Side-chain replacements in an antibody Fv modelled against a Giovannonibacteria protein

A lone tryptophan, set in a loop, distinguished a site that otherwise offered mainly glutamates, threonines and valines on β-strands. The target was a dehydrogenase catalytic domain-containing protein from Candidatus Giovannonibacteria, possibly a single domain of it, and the binder was an antibody Fv.

Target sequence: MARVEVKVSWQDSSEGEKEEQKCTLVELQIAVGSKVKKGEPVAVVETEKATVEIYSPASGEITETMLKAGEETHYGAVLCIIETN

Starting design: VH: EVQLQESGPSLVKPSQTLSLTCSVTGDSITTASWNWIRKFPGNKLEYMGYIMSNGKAKYNPSLKSRISITRDTSKNQYYLQLNSVTTEDTATYYCARLSFRYYSTYWGQGTTLTVSS VL: DVLMTQTPLSLPVSLGDQASISCRSSQSLLHYNVNSGLEWYLQKPGQSPKLLIYKVSNRASGVPDRFSGSGSGTDFTLKISRVEAEDLGVYYCFQRFTRPRTFGAGTKLELK

A model of the two together, with the target as the first chain:
Amino acid sequence: MARVEVKVSWQDSSEGEKEEQKCTLVELQIAVGSKVKKGEPVAVVETEKATVEIYSPASGEITETMLKAGEETHYGAVLCIIETN
Amino acid sequence: EVQLQESGPSLVKPSQTLSLTCSVTGDSITTASWNWIRKFPGNKLEYMGYIMSNGKAKYNPSLKSRISITRDTSKNQYYLQLNSVTTEDTATYYCARLSFRYYSTYWGQGTTLTVSS
Amino acid sequence: DVLMTQTPLSLPVSLGDQASISCRSSQSLLHYNVNSGLEWYLQKPGQSPKLLIYKVSNRASGVPDRFSGSGSGTDFTLKISRVEAEDLGVYYCFQRFTRPRTFGAGTKLELK
Repeated sequence: MARVEVKVSWQDSSEGEKEEQKCTLVELQIAVGSKVKKGEPVAVVETEKATVEIYSPASGEITETMLKAGEETHYGAVLCIIETN
Repeated sequence: EVQLQESGPSLVKPSQTLSLTCSVTGDSITTASWNWIRKFPGNKLEYMGYIMSNGKAKYNPSLKSRISITRDTSKNQYYLQLNSVTTEDTATYYCARLSFRYYSTYWGQGTTLTVSS
Repeated sequence: DVLMTQTPLSLPVSLGDQASISCRSSQSLLHYNVNSGLEWYLQKPGQSPKLLIYKVSNRASGVPDRFSGSGSGTDFTLKISRVEAEDLGVYYCFQRFTRPRTFGAGTKLELK
């Protein structure tokens, strides 16, 4: 399939922490046109408690970005779009 | 190659405001986050805060009411301001880029600032 | 704040010795089961700090393989298998994945 959403998400041991948890996009490591591999880091976000790396769920090319560094967002927000071949 | 250089006064009196400049060459300050760190006499390091690529800053809570980090993108510089200083603020001040991408790090040479009557 | 406790604070060695430096955090650095965020820096006399190790055990570019990092959670160790003169200086552990980002107090590696 051609279009994959990269979401602000991470594994944790607490399911209650996932909903509506606010964070700041600290570093965006890709831009429109970037080529990425599955598992490659693409962003860093910062919550009240921790700094978390966000990894690409697929290989492909970044075609859209939804956030810029410094912007506030939340767990589950779409960060960028990958188009797969 | 990215290079950073601190500048500012070497002496500040108690109760005054400490102001330092970091001049950046080799990349635009709008493409990364930029940090201030200080080293006290006795070699202890303290992370002070950072300014993000969009101009928003985050601070160590221990400094929260006294610290300001700002920038001037036209000069490719970012700044540290620390209000109401005491002799405990005597330190060597470093500016740094501490990127998570490839864990590349760049530090200035450091500038020593003394707070004394 | 996460307190980073380094031991020893001073480590006298002879060249060729193995050296071991401990860093303990007051809270676990395993947030969201992703990277502890533990780094090691060396500051040589007259120089700025330089990154040696990131994510507990990964050597930064250009760092000799005599440096190794290990640990998890709250207990971390830096080892130098054979100390050379260029290794002398102050070693710091640093965590930057829990706010505020904090350094250990430093371990001065020096000749006997």

Every structure and outcome described here was predicted by a model, and none was measured experimentally. Residues were numbered sequentially along each chain.

At the start, light Y32 lay against that tryptophan, target W10, and heavy F100 rested on target E27, V44 and T51. Light R99 and R101 formed salt bridges with target E46, as light K55 did with target E53. Each step was made on the incumbent, the best design up to that point, and judged against it.

1. Light R99K, in CDR-L3, ranked better than the starting design and became the incumbent. The lysine kept the arginine's salt bridge to target E46 and its hydrogen bond to the backbone of target T47. It also settled against target loop residues E48, K49 and A50, forming a backbone-to-backbone hydrogen bond with K49. A slimmer cationic group may have let the loops approach more closely without sacrificing the charge pair. Elsewhere, heavy K56 gained a salt bridge to target E72.

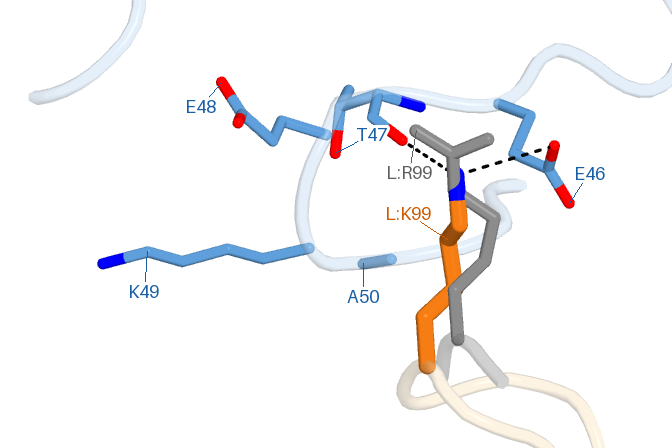
Light R99K beside target E46 to A50, with the old side chain in gray, the new one in orange and target residues in blue. These views use one predicted model apiece and draw its polar contacts as dashes; only those that persist from model to model count as bonds in the text.

2. Light R96I and F97L, made together in CDR-L3, ranked far worse and were discarded. Position 96 only grazed target T51 with either side chain. The leucine at 97 kept the backbone hydrogen bond to T51 but lost the ring's packing against target T51 and E53. Although CDR-L1 gained contacts, light R101 lost its salt bridge to target E46, and heavy F100 and R101 lost their backbone hydrogen bonds to target E27. This step alone could not apportion the damage between the replacements.

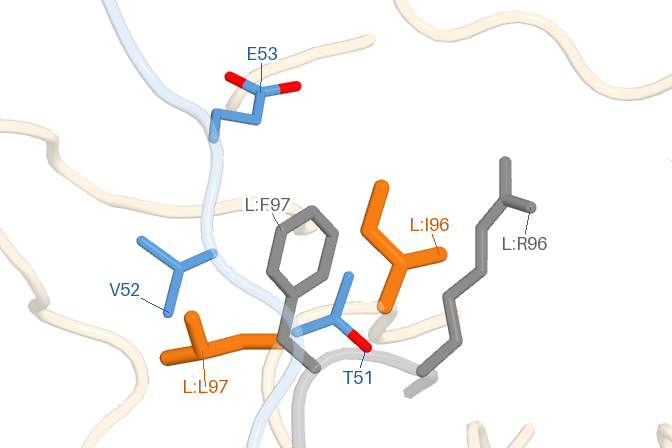
Light R96I and F97L near target T51, V52 and E53.

3. With heavy K58Y, in CDR-H2, the ranking was about the same, and the incumbent stood. The lysine had only skirted target T24 and E46, and the tyrosine found no stable partner, so there was apparently little to lose at this peripheral position.

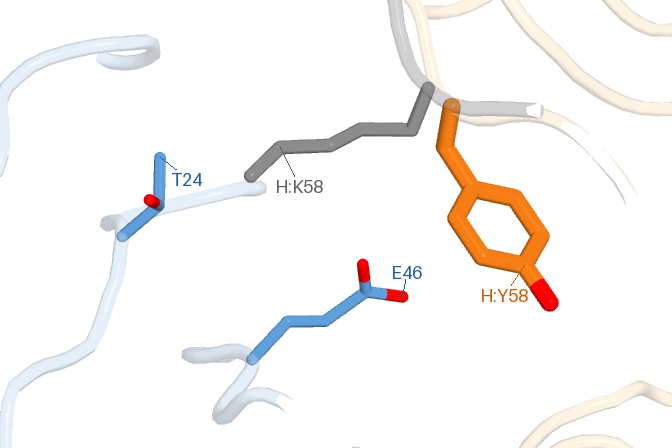
Heavy K58Y with target T24 and E46.

4. Light F97L on its own made the design less likely to bind, by the model, and was not kept. The backbone hydrogen bond to target T51 again survived, while the packing against target T51 and E53 disappeared. A flat aromatic ring probably covered this strand better than a branched leucine. The setback was smaller than in step 2, suggesting that light R96I had added harm there despite that position's marginal contact.

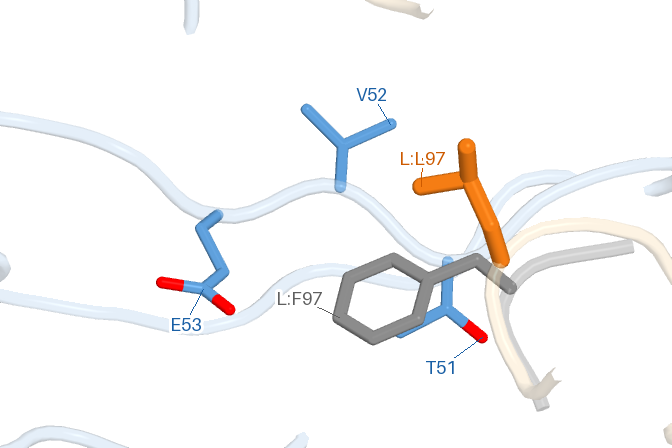
Light F97L alongside target T51, V52 and E53.

5. The replacement light K99N ranked worse, so the lysine stayed. Asparagine formed a hydrogen bond to target E46 but gave up the salt bridge and the contacts along the target loop from T47 to A50. Since arginine and lysine had both reached that loop and paired with E46, the position seemed to suit a long, positive side chain, with lysine the better fit.

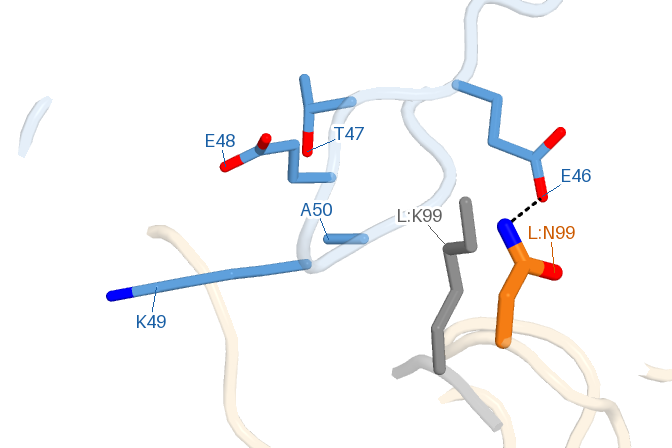
Light K99N and the target segment from E46 to A50.

6. In CDR-H3, heavy F100N ranked worse than the incumbent and was dropped. The phenylalanine had covered target E27, V44 and T51 while its backbone hydrogen-bonded to E27, whereas the asparagine merely brushed target Q29. The pose shifted, with heavy R101 moving to target I30 and K35 and light K55 losing its salt bridge. A small polar amide presumably could not replace the ring on a surface formed partly by valine and threonine methyl groups.

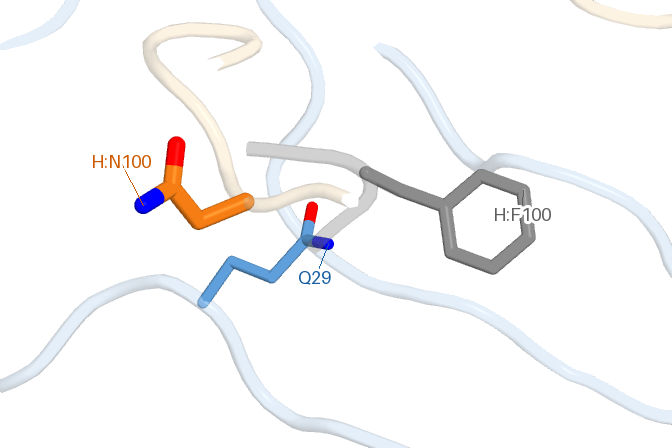
Heavy F100N near target Q29, with the old binder superimposed on the new pose.

7. Heavy K56H, in CDR-H2, left the design about as likely to bind, by the model, and was not adopted. The salt bridge to target E72 vanished, and the histidine made no lasting contact in its place. That bridge therefore appeared dispensable and was unlikely to explain the gain in step 1.

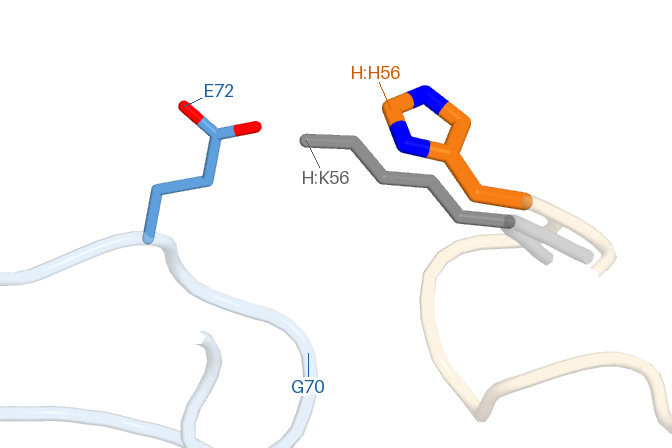
Heavy K56H with target G70 and E72.

8. Light K55F, in CDR-L2, ranked far worse and was rejected. The lysine's salt bridge to target E53 gave way to glancing contact between the ring and target E53 and Y55. Across the interface, heavy Y50 no longer lay against target E46, and heavy F100 lost its backbone hydrogen bond to target E27. Unlike the charge pair removed in step 7, this one may have helped to position the whole Fv.

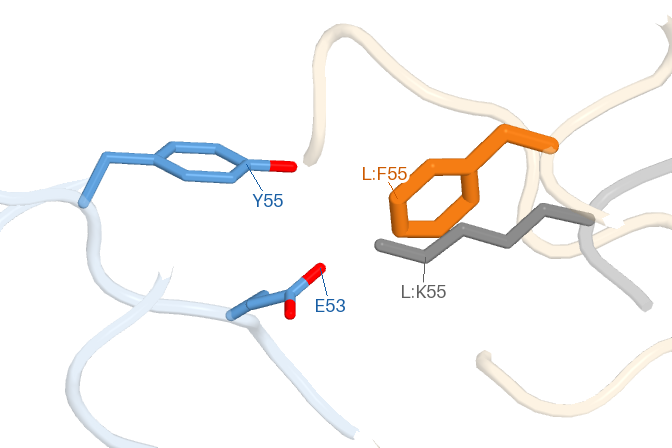
Light K55F beside target E53 and Y55.

9. Under light K55V, the design was far less likely to bind, by the model, and the incumbent remained. Valine also forfeited the salt bridge and scarcely reached target E53 and Y55, while heavy F100 and R101 lost their backbone hold on target E27. The similar results with a large and a small hydrophobic residue pointed to the missing amino group and its charge as the cause.

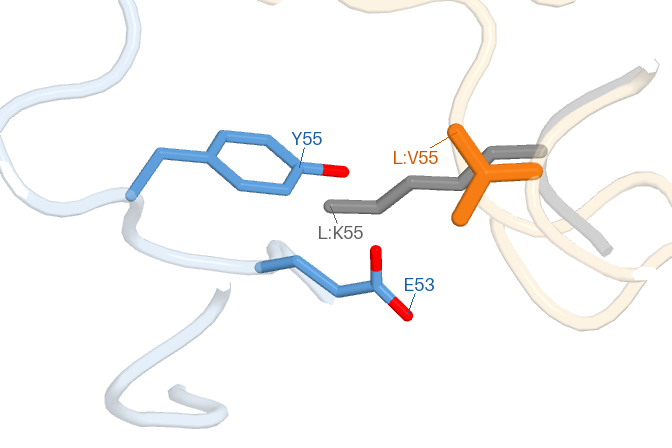
Light K55V near target E53 and Y55, with the old binder overlaid on the new pose.

10. Heavy S53A, in CDR-H2, ranked about level with the incumbent and did not displace it. Serine had lain at the fringe of target A69 and G70, and alanine kept only a faint contact with A69. The hydroxyl seemed to contribute little.

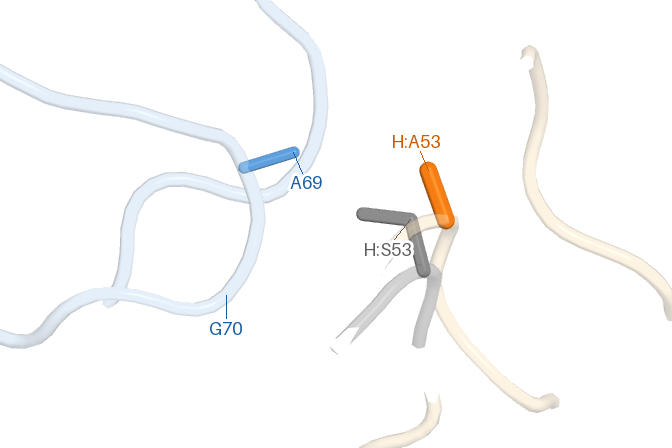
Heavy S53A next to target A69 and G70.

11. The CDR-H3 replacement heavy Y103L ranked far worse and was set aside. The tyrosine had made only slight contact with target E53, and the leucine made no steady contact, a difference too small to explain the result. The pose changed, however, and heavy M52, N54 and K56 lost contacts with target T24, G70 and E72, respectively. The ring may have supported the shape of CDR-H3 or its seating against the light chain.

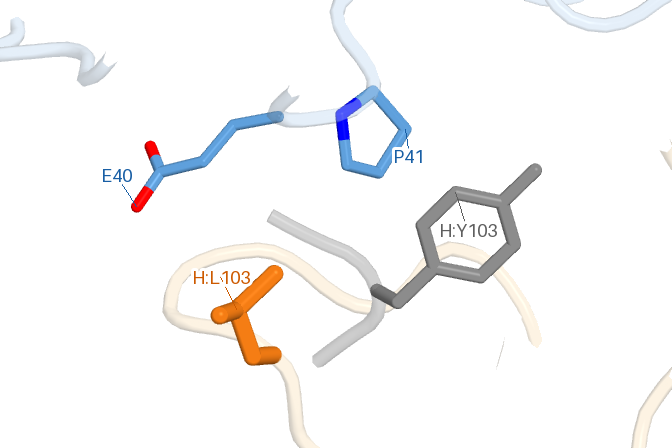
Heavy Y103L with target E40 and P41, the old binder being superimposed on the new pose.

12. Light Y32L, in CDR-L1, was combined with light F97Y, and the pair ranked worse and was not retained. Tyrosine 32 had nestled among target W10, D12, A50 and V52, but leucine lost W10 and only skimmed the rest. The tyrosine at 97 preserved the backbone hydrogen bond to target T51 yet, although aromatic, did not reproduce the phenylalanine's packing. Either loss could have lowered the ranking.

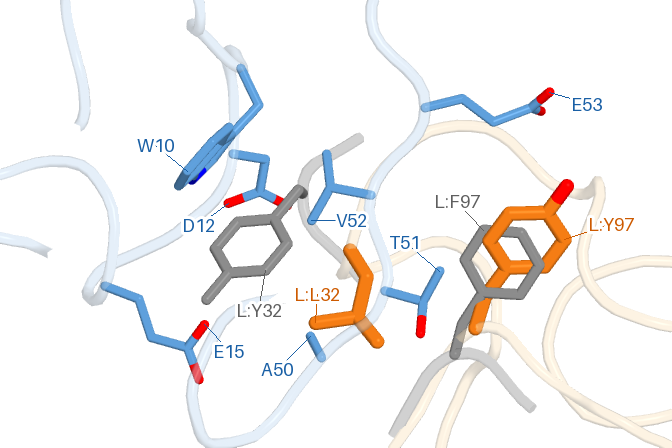
Light Y32L and F97Y among target residues including W10, D12 and A50 to E53.

13. Together, light Y32M and F97E made binding less likely, by the model, and the incumbent was kept. Methionine stayed against target W10 and V52 but let go of target D12 and A50. Glutamate at 97 retained only the backbone hydrogen bond to target T51, and its charge may have been unwelcome near target E53. Heavy R101 also lost its backbone hydrogen bond to target E27. The effects of the two replacements could not be separated.

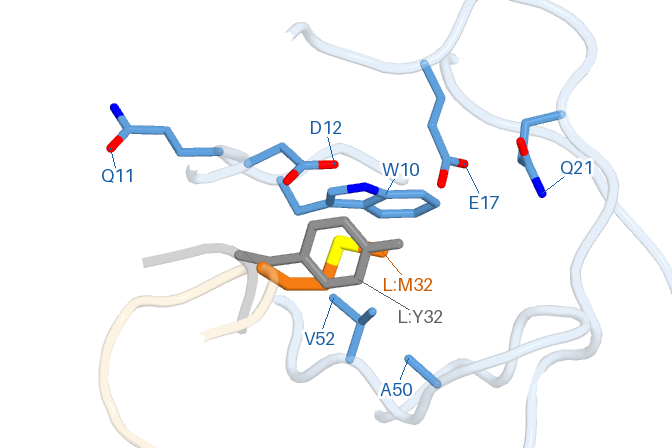
Light Y32M among target residues including W10, D12, A50 and V52.

14. Heavy M52L in CDR-H2 and heavy S99T in CDR-H3 jointly ranked better, and both passed into the incumbent. Whereas the methionine had leaned on target T24, the leucine lay against target V26 and G70, a small nonpolar patch that plausibly suited a branched aliphatic side chain. Heavy position 99 remained in marginal contact with target E27, although threonine could have stiffened the loop. Light K55 also gained a hydrogen bond to target Y55, while light K99 drew away from target E48. Neither replacement was tested alone, so the credit belonged to the pair.

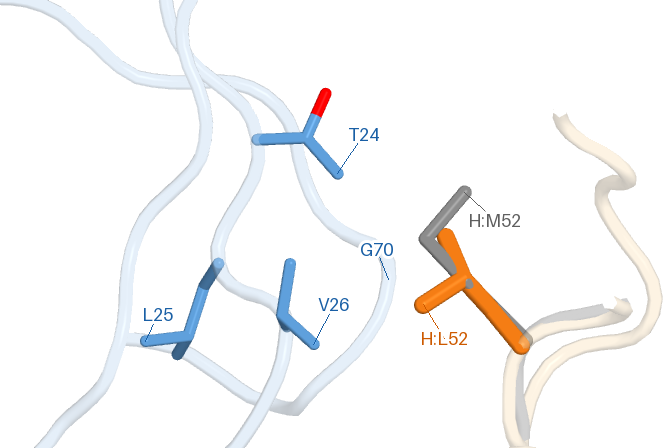
Heavy M52L with target T24, L25, V26 and G70.

15. Heavy R101L, in CDR-H3, ranked worse than the new incumbent and was not carried forward. Leucine still rested against target Q29, but the backbone hydrogen bond to target E27 was lost, as was the packing of light K99 against target A50. The arginine side chain may have helped to place its own backbone, and its charge probably suited the acidic surroundings.

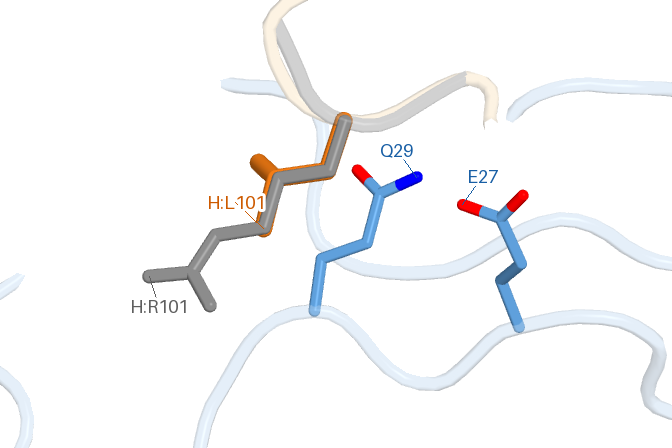
Heavy R101L beside target E27 and Q29.

16. After heavy K58R the ranking was essentially unchanged, and the lysine was retained. Arginine turned a faint contact with target T24 into a hydrogen bond, while light R96 lost a backbone hydrogen bond to target T51. With lysine, tyrosine and arginine ranking alike, the position appeared tolerant.

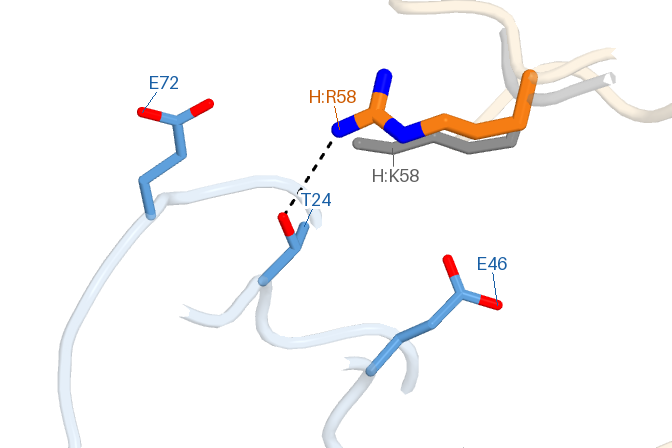
Heavy K58R with target T24, E46 and E72.

The best design overall came from step 14 and carried light R99K, heavy M52L and heavy S99T. It ranked far better than the start, and its interface was predicted with moderate confidence.

Final design: VH: EVQLQESGPSLVKPSQTLSLTCSVTGDSITTASWNWIRKFPGNKLEYMGYILSNGKAKYNPSLKSRISITRDTSKNQYYLQLNSVTTEDTATYYCARLTFRYYSTYWGQGTTLTVSS VL: DVLMTQTPLSLPVSLGDQASISCRSSQSLLHYNVNSGLEWYLQKPGQSPKLLIYKVSNRASGVPDRFSGSGSGTDFTLKISRVEAEDLGVYYCFQRFTKPRTFGAGTKLELK

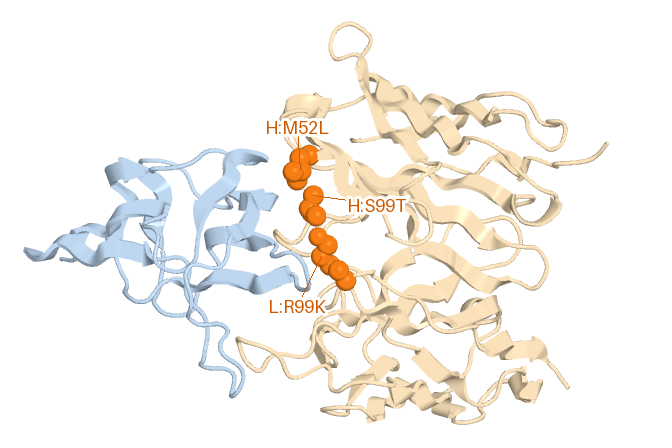
The whole final complex, with the target in pale blue, the binder in pale orange and the side chains that differ from the start as orange spheres.

Taken together, the predictions favored a binder that met the target's glutamates E46 and E53 with positive charge. This meant lysine at light 55 for E53, and lysine at light 99 for E46 and the adjoining loop. Light R101 and heavy Y50 also engaged E46, although neither was varied. Arginine was preferred to leucine at heavy 101, where the backbone bonded to target E27.

Around these charges, the model favored aromatic rings, namely phenylalanine at heavy 100 and light 97 on the target's strands, and tyrosine at heavy 103, which hydrogen-bonded to target E53 in the final complex. Tyrosine at light 32, against target W10, was supported only by paired replacements, as was leucine at heavy 52 with threonine at heavy 99. Heavy 53, 56 and 58 were indifferent to the changes tried. By these predictions, the changes to avoid were neutralizing light 55, light 99 or heavy 101, exchanging the rings for smaller side chains, and disturbing the backbone hydrogen bonds from CDR-H3 to target E27, whose loss accompanied many of the setbacks.